Student: The target is an antitoxin SocA-like Panacea domain-containing protein. Where does this 68-residue minibinder sit on it?

Target: MPESIDVANYFLTLEGETGEISNLKLQKLVYYAQGFSLALLGAPLFEERIEAWMHGPVVADLYRRFSQHGSNPIPMPAVFEPTCFSRDQTRLIKEVFEVYGQYSAWKLRQLTHEEDPWRDNYQEGAFSREIPRDEMQRYFRNHLVN

Starting binder: QDLFADMDEDEFKAIFGEMARAVGAPGLDPDDPKIRKLFKELANANPNAFQDGNEKEFMRAFVERLQQ

Tutor: Its opening loop and helix 1 lie across a site that includes the target's positively charged Lys25, Lys28 and Arg109 and hydrophobic Leu24, Ala105 and Trp106. Every structure and outcome here is a computer prediction, with nothing measured in a lab.

Student: What does the first step, E11D with E55M, do?

Tutor: Predicted binding is far weaker. In the starting binder, Glu11 of helix 1 lies against the target's Leu24 and His55 and forms a salt bridge with Arg109, while Glu55 of helix 3 hydrogen-bonds to the target's Ser104. Aspartate may fall short, and methionine is a poor hydrogen-bond partner, but the variant has no reliable placement to confirm either idea.

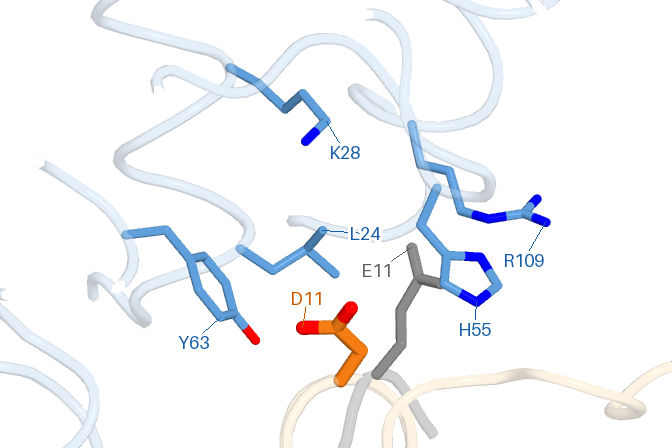
E11D near the target's Leu24, His55 and Arg109, with the old side chain gray, the new one orange and target residues blue. In every panel, a dashed line is a polar contact in that particular model; some don't hold up in repeat predictions, and the text doesn't count them.

Student: What about D6V, E11N, I15V and E55Q?

Tutor: They are predicted to impair binding severely. Besides neutralizing both glutamates, they remove the charge that pairs the binder's loop residue Asp6 with the target's Arg109. They also shorten Ile15, which rests against the target's Ala105 and Trp106. No single mutation can be blamed.

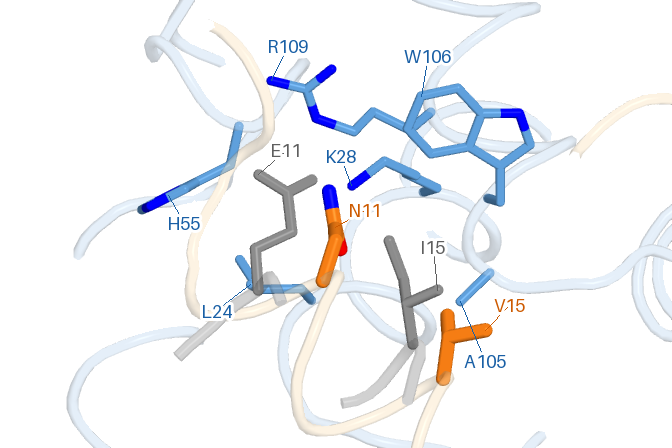
E11N and I15V with the target's His55, Ala105, Trp106 and Arg109.

Student: And D6E with E11D?

Tutor: Modelled binding is much weaker, so the starting design stays. Both binder residues keep the charge that attracts the target's Arg109, which suggests that side-chain length matters too.

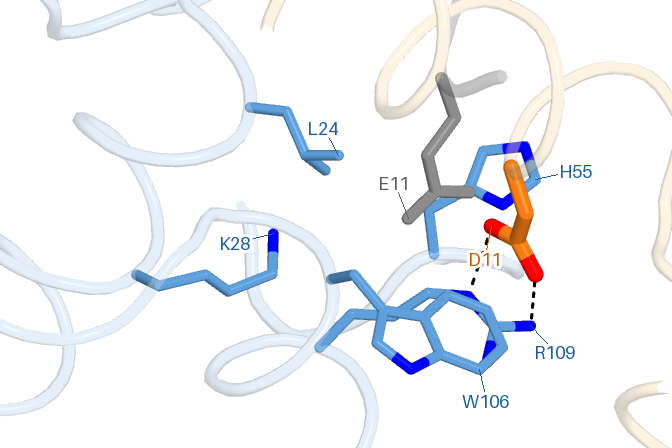
E11D beside the target's Lys28, His55 and Arg109.

Student: How do K13R and F50V fare?

Tutor: Predicted binding is stronger, making this the best design so far. Binder position 13 only grazes the target's Ser71, before and after. The binder's loop residue Phe50 meets the target's Trp106, whereas valine also reaches Lys107 and Gln110, perhaps because the loop settles closer. The binder's Gln51 gains a backbone hydrogen bond to Lys107, and its Met19 replaces Met7 against Trp106.

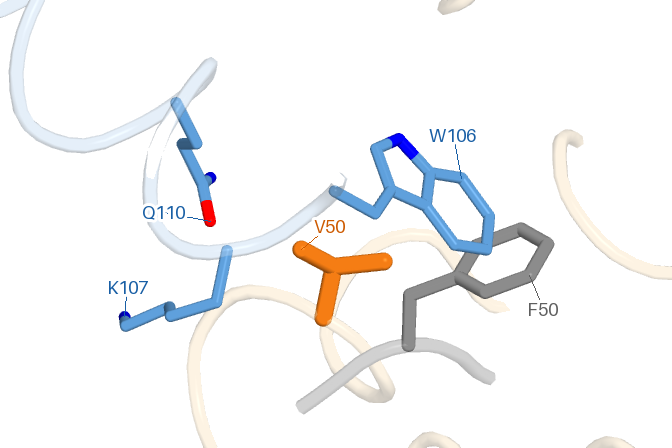
F50V with the target's Trp106, Lys107 and Gln110.

Student: What happens with E18R and F39H?

Tutor: Expect far weaker binding. In helix 1, Glu18 pairs with the target's Lys25 and hydrogen-bonds to the backbone of its Ala105, so arginine probably brings repulsion. Histidine also makes helix 2 more polar where Phe39 meets the target's Trp106.

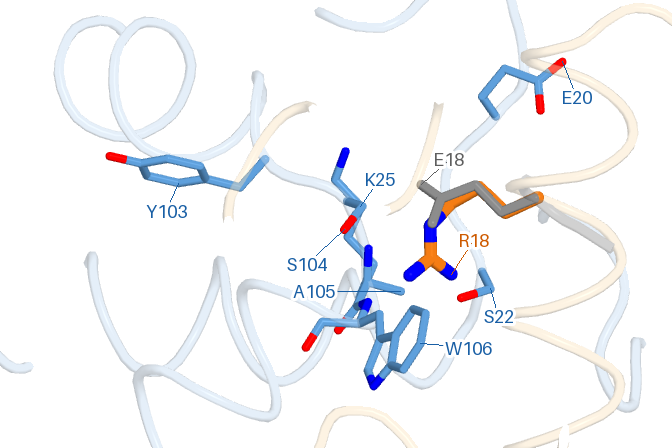
E18R near the target's Lys25, Ser104 and Ala105.

Student: And R21V with F39V?

Tutor: This pair greatly impairs predicted binding. The binder's Arg21, in helix 1, forms a salt bridge with the target's Glu20 and leans on its Pro73. Valine cannot supply that charge, and at binder position 39 it offers the target's Trp106 less surface. Either loss could matter.

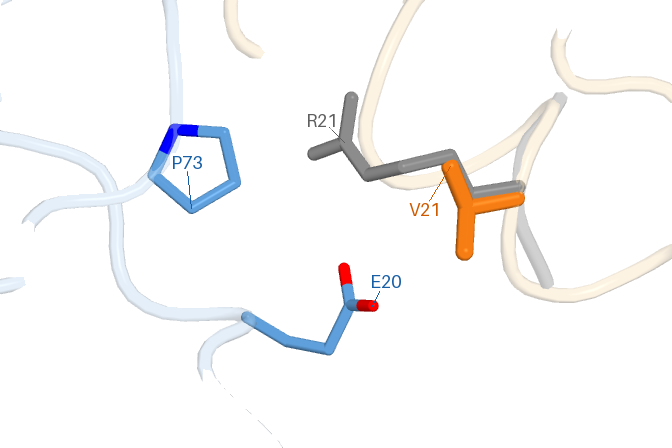
R21V beside the target's Glu20 and Pro73.

Student: What does D10L do?

Tutor: It is predicted to improve binding and is carried forward. Aspartate in this helix 1 position hardly reaches the target's Ser71, while leucine settles against both Gly70 and Ser71, plausibly covering that loop without burying a charge. The binder's neighbouring Glu11 also gains a salt bridge to the target's Lys28.

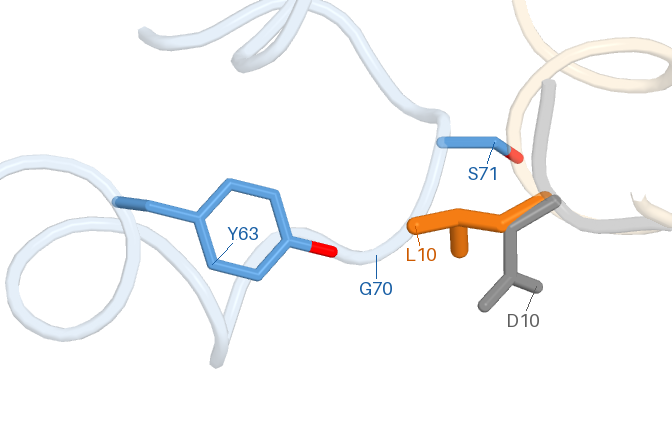
D10L with the target's Tyr63, Gly70 and Ser71.

Student: How about E11M and E55N?

Tutor: Computed binding becomes much weaker. Methionine cannot replace Glu11's salt bridges to the target's Lys28 and Arg109, and asparagine may be too short to reach the target's Ser104.

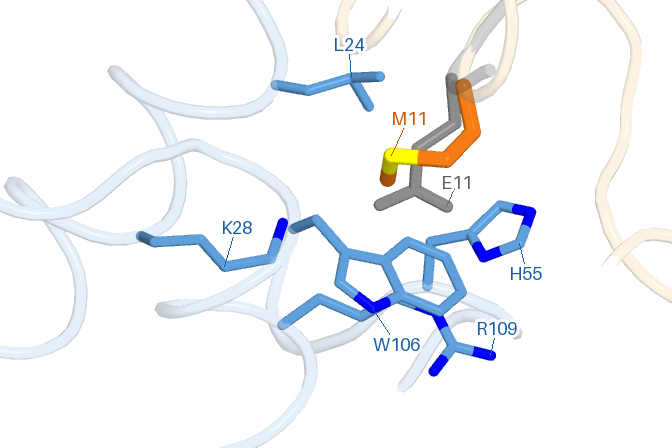
E11M among the target's Leu24, Lys28 and Arg109.

Student: And R13D with I15A?

Tutor: The prediction is far weaker binding. The binder's Arg13 merely brushes the target's Ser71, so losing Ile15's hydrophobic contact with the target's Ala105 and Trp106 seems the likelier cause, though the charge reversal could contribute.

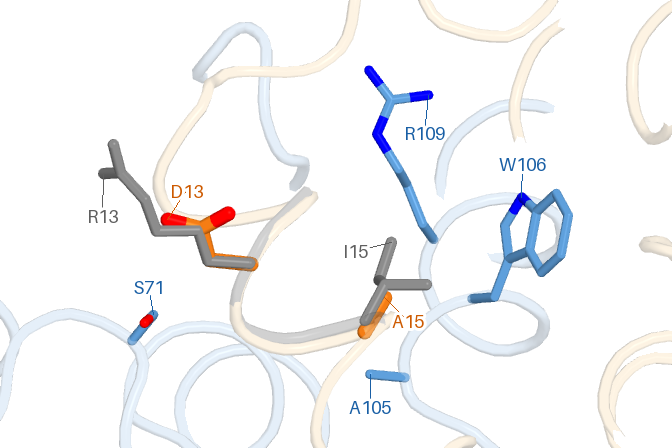
I15A and R13D with the target's Ser71, Ala105 and Trp106.

Student: What does E55Q do by itself?

Tutor: It sharply impairs predicted binding, leaving no dependable bound structure. The binder's Glu55 hydrogen-bonds to the target's Ser104, but glutamine could do so too, so that contact alone doesn't explain the drop.

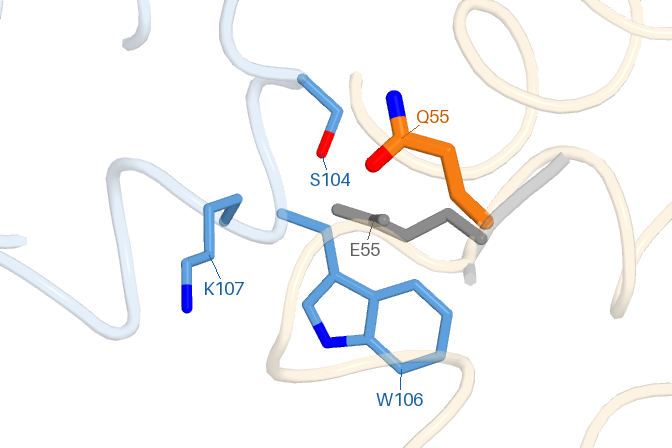
E55Q near the target's Ser104, Trp106 and Lys107.

Student: What comes of E9D, R13K, I35V and N48K?

Tutor: Binding is predicted to be stronger, and all four join the best design so far. Binder positions 9 in helix 1, 35 in helix 2 and 48 in a loop make no lasting contact with the target, and the restored Lys13 only skims its Ser71. The binder's Gln51 even loses a hydrogen bond to the target's Gln110. The contacts leave this gain unexplained.

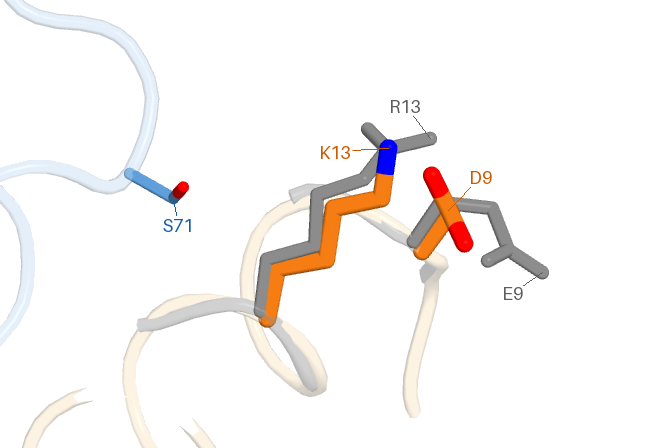
R13K and E9D with the target's Ser71.

Student: And F4Q, L10P, V50A and E55K?

Tutor: Together they make predicted binding far weaker. The binder's Phe4 and Val50 both touch the target's Trp106, and their replacements offer less hydrophobic surface. Proline may distort helix 1, and lysine reverses the charge beside the target's Ser104. These effects cannot be separated.

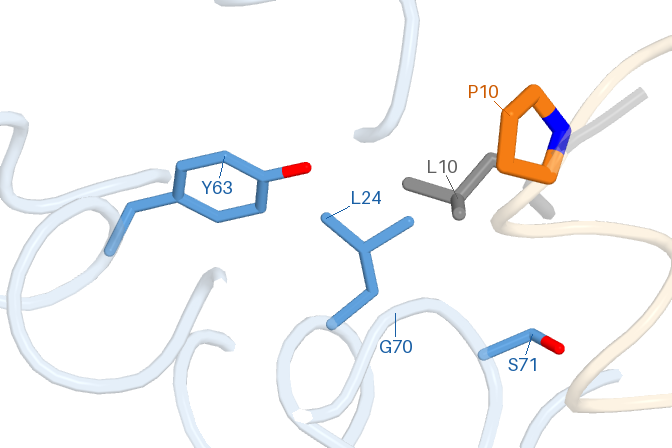
L10P near the target's Leu24, Gly70 and Ser71.

Student: What about D6S, L10F, R21I and V50I?

Tutor: This step heavily impairs modelled binding. Losing Arg21 removes the bridge to the target's Glu20, and larger side chains at binder positions 10 and 50 may crowd the target's Ser71 and Trp106. The binder's Asp6 now holds the target's Arg109 through a backbone hydrogen bond, which serine could in principle keep.

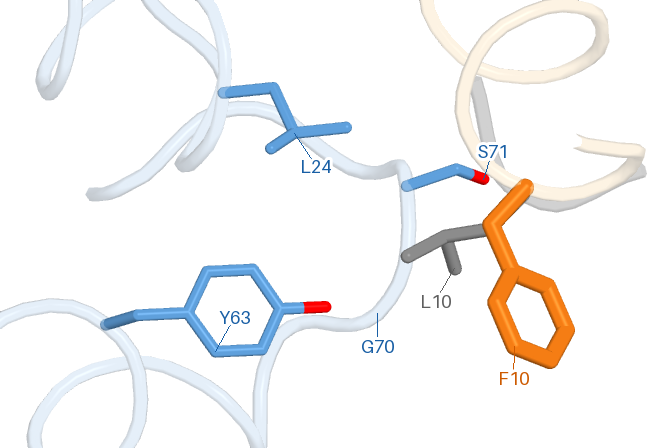
L10F beside the target's Tyr63, Gly70 and Ser71.

Student: How do E18I and F58Y turn out?

Tutor: Much weaker binding is predicted. Isoleucine cannot make Glu18's polar contacts with the target's Lys25 and Ala105, while tyrosine adds a hydroxyl where the binder's Phe58 meets the target's Trp106. As with E18R, the glutamate looks important, but its effect isn't isolated.

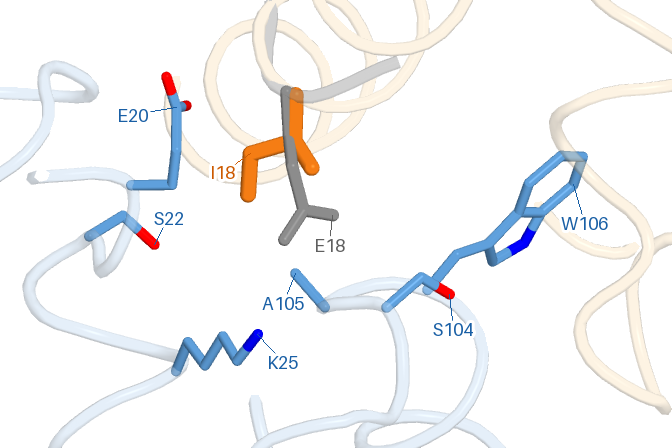
E18I with the target's Lys25, Ser104 and Ala105.

Student: And A25E, A43V, Q51E and E55Q?

Tutor: They improve predicted binding and are all kept. In helix 2, Val43 touches the target's Trp106 as alanine does, possibly more snugly. The binder's loop residues Glu25 and Glu51 have no persistent target contact, so Gln51's bond to the target's Lys107 is gone. The binder's Leu3 and Met7 replace its Met19 and Phe39 against Trp106, and Leu10 now reaches the target's Leu24. Gln55 keeps the hydrogen bond to the target's Ser104, so the cost of E55Q apparently depends on the surrounding sequence.

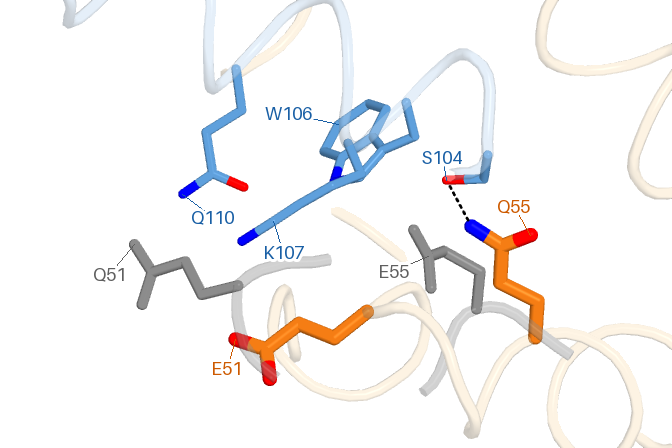
E55Q and Q51E near the target's Ser104, Lys107 and Gln110.

Student: What do L10D, K37A, K48D and V50L do?

Tutor: Predicted binding is weaker, so they are dropped. Leu10's packing against the target's Leu24, Gly70 and Ser71 gives way to glancing contact with Tyr63 and Ser71, consistent with the earlier gain from D10L. The binder's Leu50 still meets the target's Trp106, but its Leu3 and Val43 no longer do. Binder positions 37 and 48 remain off the interface.

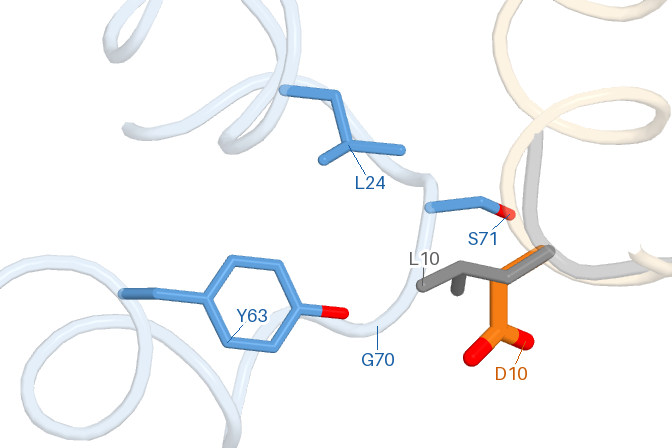
L10D with the target's Leu24, Tyr63, Gly70 and Ser71.

Student: Which design is best overall?

Tutor: The one carrying E9D, D10L, A25E, I35V, A43V, N48K, F50V, Q51E and E55Q. Its interface is modelled with confidence, and its predicted binding is far stronger than at the start.

Final binder: QDLFADMDDLEFKAIFGEMARAVGEPGLDPDDPKVRKLFKELVNANPKAVEDGNQKEFMRAFVERLQQ

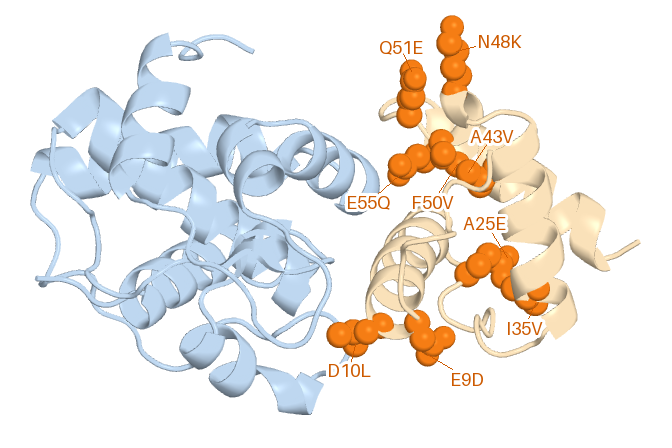
The final complex, with the target pale blue, the binder pale orange and side chains that differ from the start as orange spheres.

Student: So what does this target want from a binder?

Tutor: The predictions favor matching charges along helix 1: Glu11 for the target's Lys28 and Arg109, Glu18 for its Lys25, and Arg21 for its Glu20. Leucine suits binder position 10, the only gain traced to a single mutation. The target's Trp106 is best met by hydrophobic side chains, here the binder's Leu3, Phe4, Met7, Ile15, Val43 and Val50. Polar partners complete the interface, with Asp8 hydrogen-bonding to the target's His55, and Asp52 and Gln55 to its Ser104.

The predictions disfavor shortening, neutralizing or reversing those helix 1 charges and trimming Ile15, although that evidence comes from combined mutations. Binder position 55 also calls for care, since glutamine is tolerated there in one setting but not in another.